The surface we are looking at belongs to a bacterial antibiotic biosynthesis monooxygenase. It is a helical stretch running into the edge of a strand, and our binder, an antibody Fv, lies across both. All the structures and binding effects here are model predictions, and none is an experimental finding.

Here is the target: MTEPRLVIWVEFTLQPGTREQFLDSVKRNAASSVQGEPGCRRFDVMVPQDGEDTVNLYEIYDDEAAFQAHLQTPHFAKFKSTVTEMILDQKIARLNVWENV

And here is the starting antibody: VH: DVQLQESGPSLVKPSQTLSLTCSVTGDSITRAPWSWIRKFPGNRLEYMGYVFLSGNTVYNPSLKSRISITRDTSKNQYYLDLNSVTTEDTATYYCANRVLKYWGQGTLVTVSA VL: DIVLTQSPATLSVTPGNSVSLSCRASQSVYGVLHWYQQKSHESPRLLIKAATTLESGIPSRFSGSGSGTDFTLSINSVETEDFGMYFCQQFLSEPYTFGGGTKLEIK

Structure prediction before any mutation:
Amino acid sequence: MTEPRLVIWVEFTLQPGTREQFLDSVKRNAASSVQGEPGCRRFDVMVPQDGEDTVNLYEIYDDEAAFQAHLQTPHFAKFKSTVTEMILDQKIARLNVWENV
Amino acid sequence: DVQLQESGPSLVKPSQTLSLTCSVTGDSITRAPWSWIRKFPGNRLEYMGYVFLSGNTVYNPSLKSRISITRDTSKNQYYLDLNSVTTEDTATYYCANRVLKYWGQGTLVTVSA
Amino acid sequence: DIVLTQSPATLSVTPGNSVSLSCRASQSVYGVLHWYQQKSHESPRLLIKAATTLESGIPSRFSGSGSGTDFTLSINSVETEDFGMYFCQQFLSEPYTFGGGTKLEIK
């Protein structure tokens, strides 16, 4: 039985008025991650339907090592440098994929 | 604009808890995550950790079992608690925002018997 | 942890001359590196963010260059107010780390 894939769930709360700039940056990070990282399986960028100044990410990696590799990429570094001052709160959860139908 | 001021005791005995307050004026602490940094004798700087608006924290792993950073938005203050101190914790302690643009004046805390 | 090594530890200069301060990272930080100045009895002051971007209010005689692992802070025509400590700091990977500093002093 293979190891279950790693899900990274992220919830950001942002400075008022910065969500569009944040989304522009994170969509580039997401695209580069899926296209350029062999261990990144999925990277969805989501906006809560009723939320203000919030963004959620749904990321799937092969394992923890693949996630750590993501954190060492130039596209992650550029994303982080661009958006860090916009972030008021960040919650990260790690989940294992139990069933992929 | 944004000003930060550290306060707390200047002398702490070994094995006690070092407790500091950062008072922020000129803006709400809801406008950034906030951090603590220390400078040891000999000019070595250490990023200790920071606290998000929700109260979630990120700590330097070297301090994780001993450090607590909390905040009180109603007082516009945030706090450092460092447990079980030794003489090696003698340093100047600074409060700052997460990205280290705004800094307090620093407060020297000496750990001595 | 990412180790930042600053050289030289002390740099003596006559005002009016130009200097360069080095910061080398143990692994790539790409461009996520900042420079700070700290004068005696003062708090650190942000000079350069993201390796090359001059912070508002900082004199144009300061500049930053480099990427990856090798970074330089340059001061053209050093003034007497520039003497003090200079630190680099990486902001890519937690724990965030600082270099050991370069003391800039009058020759």

Numbering runs sequentially along each chain. I call antibody residues heavy or light, and all others belong to the target. The light chain covers the helical stretch from Gln72 to Thr84, while heavy CDR-H2 meets the strand at Leu88 to Gln90. Each candidate is built on the best design so far, the incumbent, and compared with it.

We begin with tyrosine in place of light Leu92, in CDR-L3. The leucine rests on Ala77, and its backbone hydrogen-bonds to Lys80. This candidate ranks lower. Tyrosine keeps both interactions, reaches Gln72 and bonds to the backbone of Leu71, so the contacts alone do not explain the loss. Perhaps the ring is awkwardly large here.

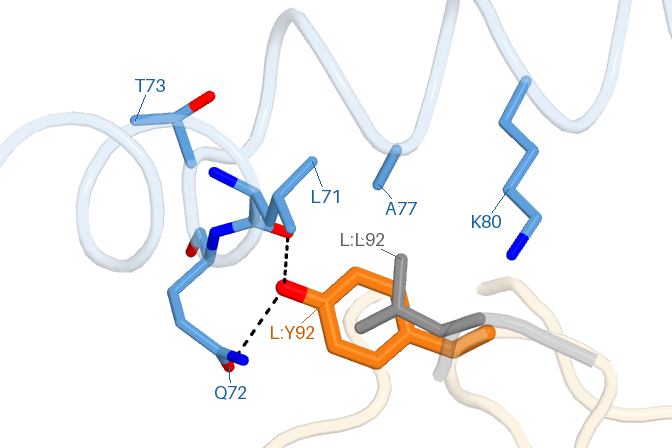
Tyrosine in place of light Leu92 near Leu71, Gln72, Ala77 and Lys80, with the old side chain gray, the new one orange and the target's residues blue. In every panel, a dashed line is a polar contact in that particular model; the description keeps to bonds found in a majority of the models.

Now take glutamine in place of the same light Leu92, over Ala77. Predicted affinity decreases, and leucine stays. Glutamine makes the same contacts, but a polar amide may be a poorer partner for alanine's methyl group.

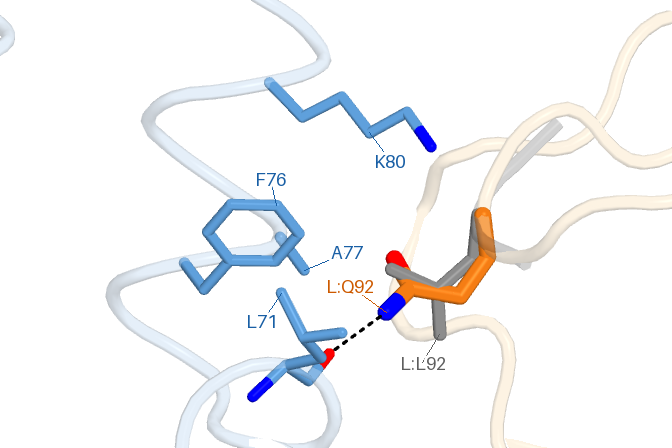
Glutamine in place of light Leu92, with Leu71, Phe76, Ala77 and Lys80.

Next come arginine in place of heavy Leu53 and phenylalanine in place of light Tyr30. The leucine pairs backbone to backbone with Leu88. The tyrosine, in CDR-L1, lies across Gln72, Thr73, Pro74 and Ala77 and bonds to the Gln72 backbone. This candidate is more likely to bind, by the model, and becomes the incumbent.

Arginine keeps the backbone pairing and also leans on Leu88, plausibly using the hydrocarbon part of its side chain. Phenylalanine covers the same patch without the hydrogen bond, while heavy Arg98 slips off Thr84. We cannot divide the credit between the replacements.

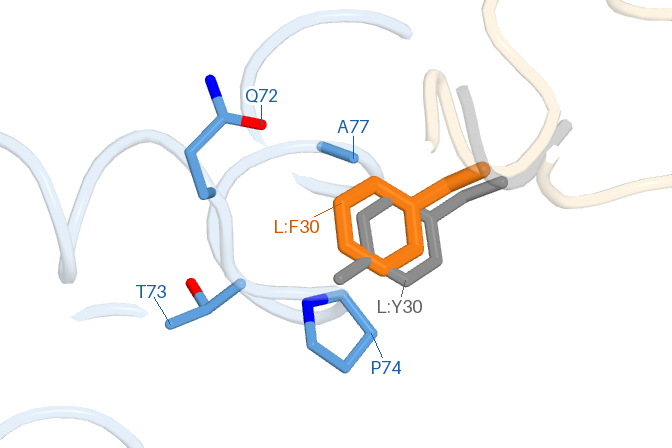
Phenylalanine in place of light Tyr30, with Gln72, Thr73, Pro74 and Ala77.

Consider serine in place of heavy Ala32, with tyrosine in place of light Phe91. The alanine only grazes Leu88, and the phenylalanine now just brushes Lys80 and Thr84. The pair is predicted to be harmful and is dropped. Serine stays at the margin, and tyrosine gains a backbone hydrogen bond to Lys80, but a salt bridge from framework residue light Lys49 to Glu85 disappears. That loss may outweigh the new bond.

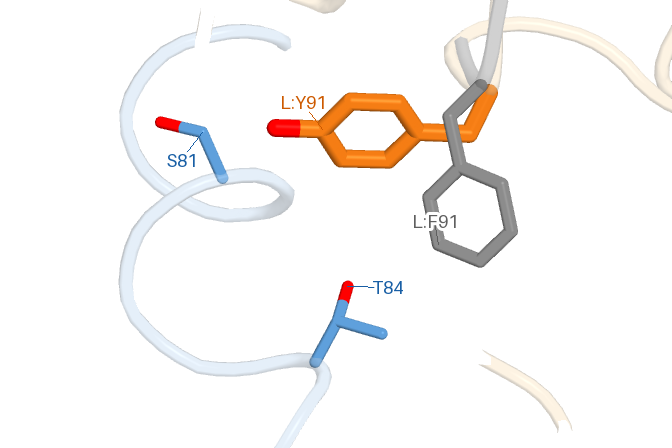
Tyrosine in place of light Phe91, with Ser81 and Thr84.

Over at the strand, we try asparagine in place of heavy Phe52, whose ring lies against Asp89 and Gln90. The candidate ranks far lower. The model cannot place the antibody with confidence, so there are no new contacts to read. A small amide probably cannot supply the broad face that the ring lays on the strand.

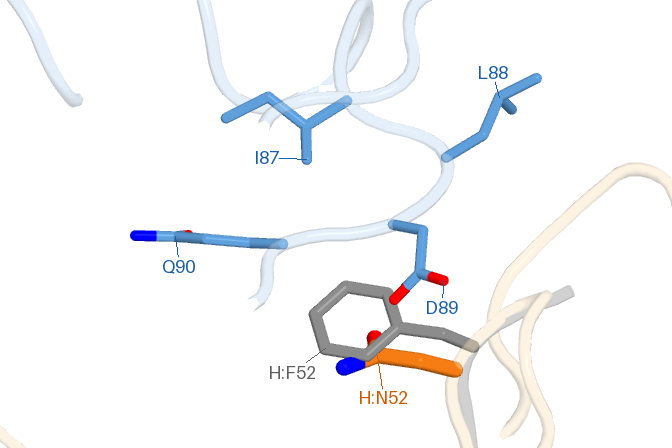
Asparagine in place of heavy Phe52, with Ile87, Leu88, Asp89 and Gln90.

What about histidine in place of heavy Phe52, against the same Asp89 and Gln90? This is a much poorer predicted binder, again without a reliable arrangement of the complex. Histidine is aromatic, but smaller and more polar, which suggests that size and hydrophobicity matter here. Phenylalanine stays.

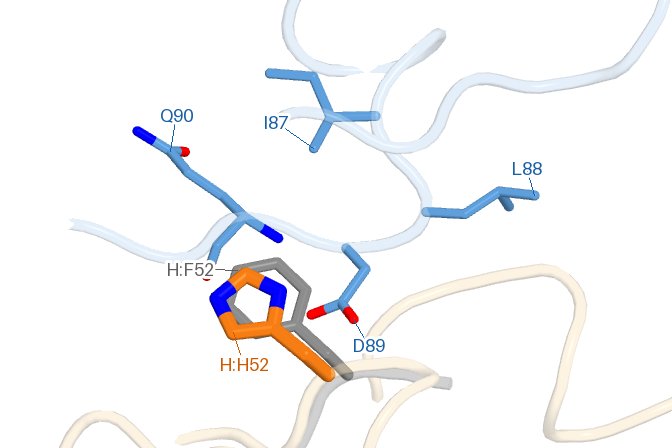
Histidine in place of heavy Phe52, beside the target's Ile87 to Gln90.

Back in CDR-L3, we put tyrosine in place of light Ser93, which makes only glancing contact with Gln72 and Lys80. Predicted affinity increases, and we have a new incumbent. Tyrosine packs against Leu71 and hydrogen-bonds to its backbone, apparently using surface that serine is too short to reach.

The neighbors adjust too. Light Leu92 settles against Lys80 as light Tyr96 loses its bond and packing there, while light Val32 meets Ser81 and heavy Arg98 returns to Thr84.

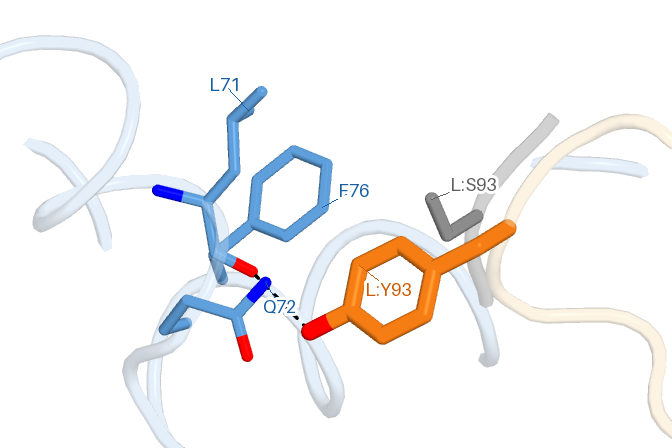
Tyrosine in place of light Ser93, with Leu71, Gln72 and Phe76.

Now we combine glutamine in place of heavy Arg98 with aspartate in place of light Leu92. The arginine, in CDR-H3, rests on Thr84, and the leucine lies against Ala77 and Lys80. By the model, this candidate is far less likely to bind, so we discard it.

Both new side chains hardly reach the target. Heavy Arg53 loses its backbone pairing with Leu88, and light Phe30 leaves Gln72 and Thr73. New contacts, including a salt bridge from light Glu94 to Lys80, do not compensate. The whole interface seems to shift, and either replacement could be responsible.

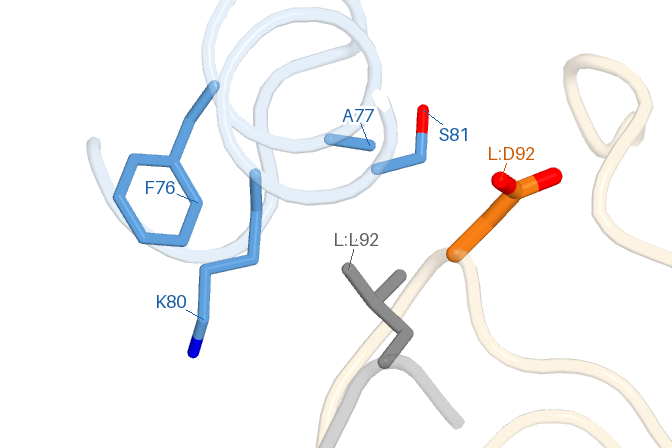
Aspartate in place of light Leu92, with Phe76, Ala77, Lys80 and Ser81.

Our next candidate has tryptophan in place of heavy Phe52 and aspartate in place of light Phe91. The heavy ring sits on Asp89 and Gln90, the light one on Thr84. Together the replacements are predicted to be helpful, and both carry forward.

Tryptophan extends the packing to Ile87 and Leu88, while aspartate merely skims Lys80. Heavy Ser54 gains a backbone hydrogen bond to Asp89. Heavy Arg98 trades its packing on Thr84 for hydrogen bonds to that residue's side chain and backbone, and light Val32 leaves Ser81. The broader ring is an appealing explanation, though this candidate cannot separate it from the aspartate.

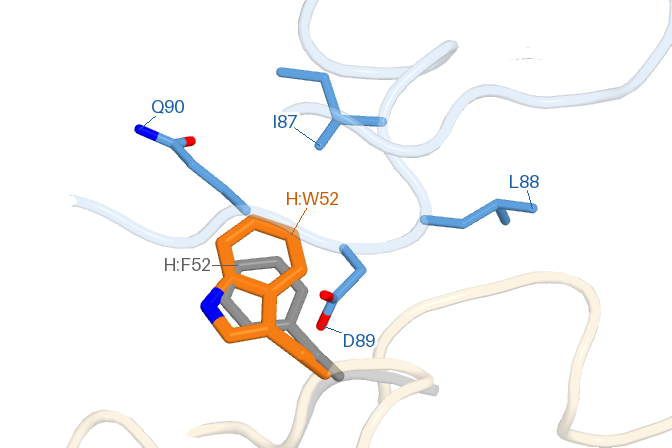
Tryptophan in place of heavy Phe52, with Ile87, Leu88, Asp89 and Gln90.

Then we have aspartate in place of light Tyr93, the residue that packs and hydrogen-bonds at Leu71. Predicted affinity decreases sharply, and tyrosine stays. Aspartate only brushes Gln72 and Lys80, as serine did. Light Leu92 also loses its packing on Lys80, although light Asp91 gains a backbone bond there. A short, charged side chain seems unable to do the ring's job.

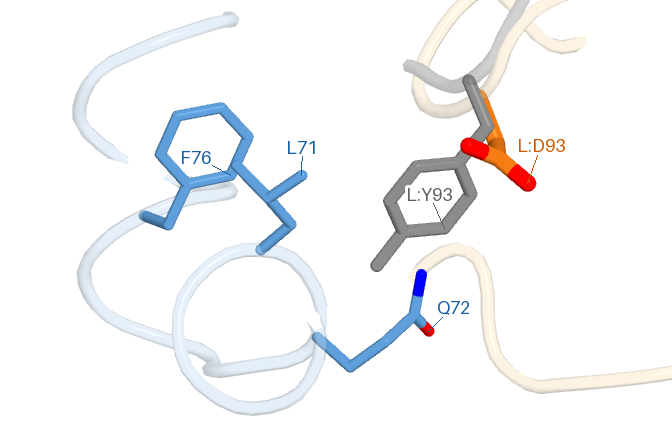
Aspartate in place of light Tyr93, with Leu71, Gln72 and Phe76.

Suppose we put arginine in place of heavy Ser54 and arginine in place of light Phe30. The serine hydrogen-bonds to Asp89, and the phenylalanine covers the patch around Pro74. The candidate ranks far below the incumbent and is set aside. No trustworthy complex emerges. Crowding at the strand or loss of the flat ring could each contribute, but we cannot tell them apart.

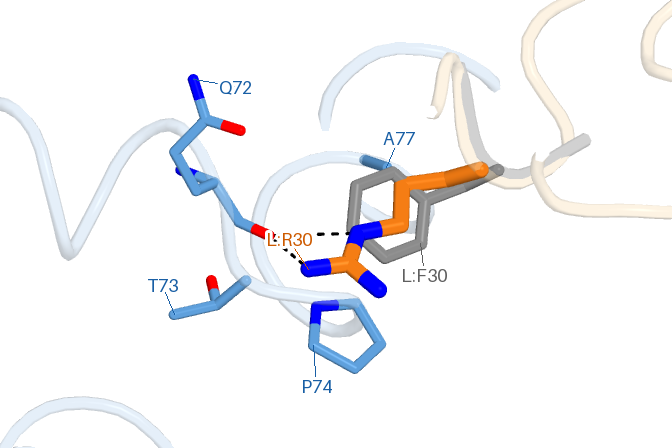
Arginine in place of light Phe30, with Gln72, Thr73, Pro74 and Ala77.

In CDR-H1, we try threonine in place of heavy Arg31, whose backbone hydrogen-bonds to Gln15. The replacement is predicted to be harmless but no real gain, so arginine stays. Threonine makes the same bond, presumably because it needs only the main chain.

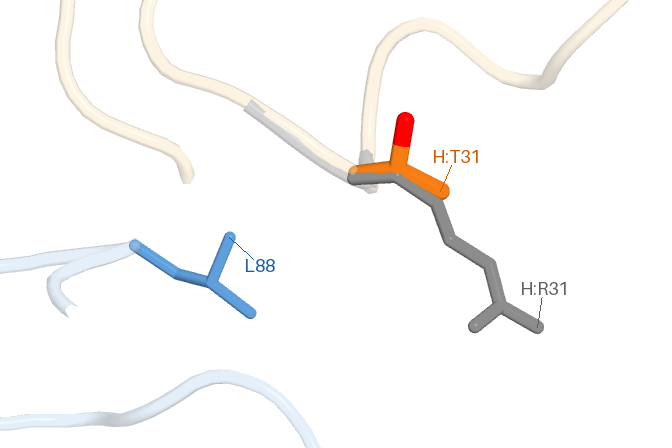
Threonine in place of heavy Arg31, with Leu88.

Now glycine goes in place of heavy Ser54, which bonds to Asp89 through both side chain and backbone. Predicted affinity is essentially unchanged, and we keep serine. Glycine retains just the backbone bond, so the hydroxyl appears dispensable.

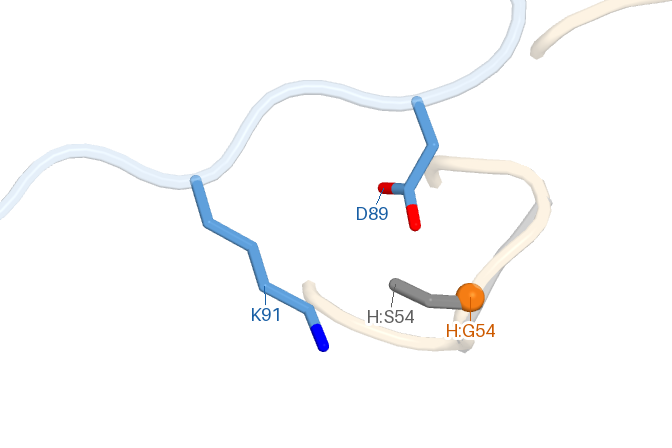
Glycine in place of heavy Ser54, with Asp89 and Lys91.

Here is phenylalanine in place of heavy Trp52, with glutamate in place of light Tyr96. The tryptophan spans Ile87 to Gln90, and the tyrosine is by now only just within reach of Lys80. This is a poorer predicted binder, and the incumbent stands.

Phenylalanine covers only Asp89 and Gln90, and glutamate finds no lasting partner. Heavy Ser54 loses its backbone bond, and heavy Arg98 gives up its bonds to Thr84 and sits near the like charge of Lys80. The smaller ring may be the cause, but glutamate could share the blame.

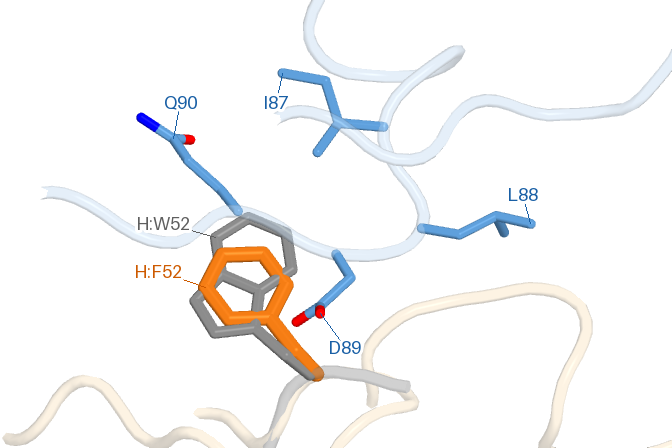
Phenylalanine in place of heavy Trp52, with Ile87, Leu88, Asp89 and Gln90.

We return to the backbone bond with Gln15, using serine in place of heavy Arg31. The candidate ranks about level with the incumbent, which we retain. The bond survives again, supporting the idea that this side chain matters little.

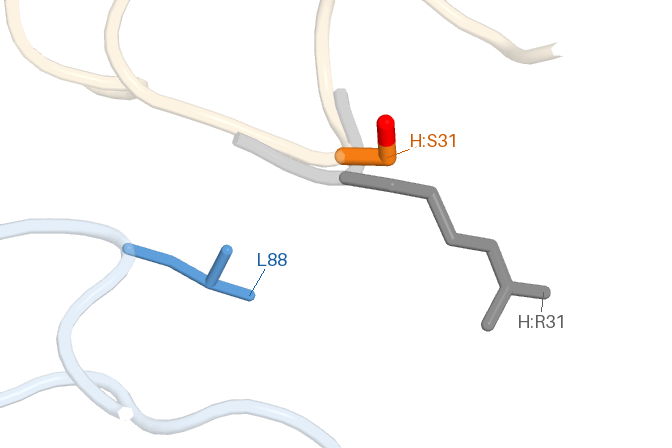
Serine in place of heavy Arg31, with Leu88.

Take phenylalanine in place of heavy Trp52, together with alanine in place of heavy Arg53. The tryptophan covers the strand, while the arginine leans on Leu88 and pairs with its backbone. The model finds this candidate less likely to bind, so neither replacement is kept.

Alanine preserves the pairing but loses the packing, and phenylalanine again misses Ile87 and Leu88. The same heavy Ser54 and Arg98 bonds vanish, with the arginine back to resting on Thr84, near Lys80. Seeing this with different accompanying replacements suggests that tryptophan supports those bonds, although it is never changed alone.

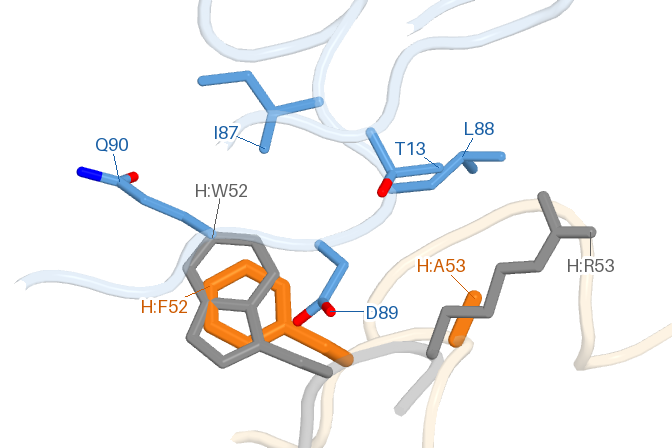
Phenylalanine in place of heavy Trp52 and alanine in place of heavy Arg53, with Thr13 and Ile87 to Gln90.

We also try alanine in place of heavy Asn56, a CDR-H2 residue that grazes Lys91. The predicted effect is neutral, and asparagine stays. Alanine has no persistent contact with the target, so there was probably little to lose.

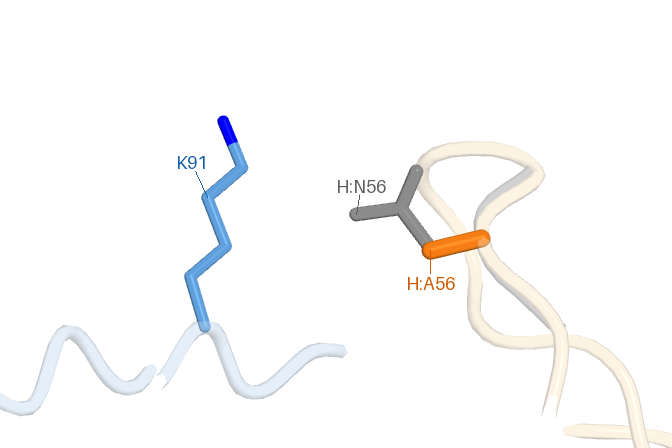
Alanine in place of heavy Asn56, with Lys91.

The best design overall therefore carries heavy Trp52 and Arg53 with light Phe30, Asp91 and Tyr93. It ranks far higher than the starting antibody, and its interface is predicted with confidence.

Here is its sequence: VH: DVQLQESGPSLVKPSQTLSLTCSVTGDSITRAPWSWIRKFPGNRLEYMGYVWRSGNTVYNPSLKSRISITRDTSKNQYYLDLNSVTTEDTATYYCANRVLKYWGQGTLVTVSA VL: DIVLTQSPATLSVTPGNSVSLSCRASQSVFGVLHWYQQKSHESPRLLIKAATTLESGIPSRFSGSGSGTDFTLSINSVETEDFGMYFCQQDLYEPYTFGGGTKLEIK

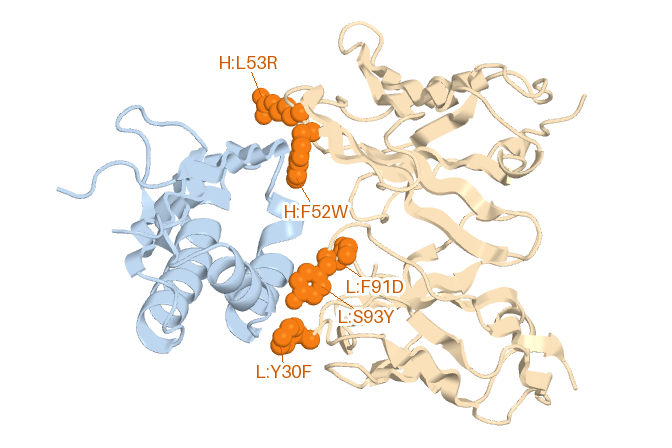
The whole final complex, with the target pale blue, the binder pale orange and the side chains that differ from the start as orange spheres.

So what does this target want from a binder? Along the strand from Ile87 to Gln90, the predictions favor a large, hydrophobic aromatic at heavy 52, with tryptophan in the best design. Beside it they favor backbone hydrogen bonds from heavy 53 and 54, and perhaps a side chain at heavy 53 long enough to lean on Leu88.

On the helical side, they favor tyrosine at light 93 to reach Leu71, leucine at light 92 against Phe76, Ala77 and Lys80, and probably a ring at light 30 over Pro74. Between these regions, the best design has heavy Arg98 bonding to Thr84, with heavy Val99 and light Lys49 meeting Glu85. Light Asp91 is present, but its own contribution is unknown.

There appears to be room to vary heavy 31 and 56, and glycine is tolerated at heavy 54. The predictions argue against smaller, polar residues at heavy 52, bulkier or polar substitutes at light 92, and aspartate at light 93. Above all, they favor keeping close packing on both the strand and the helical stretch over simply adding hydrogen bonds or charges.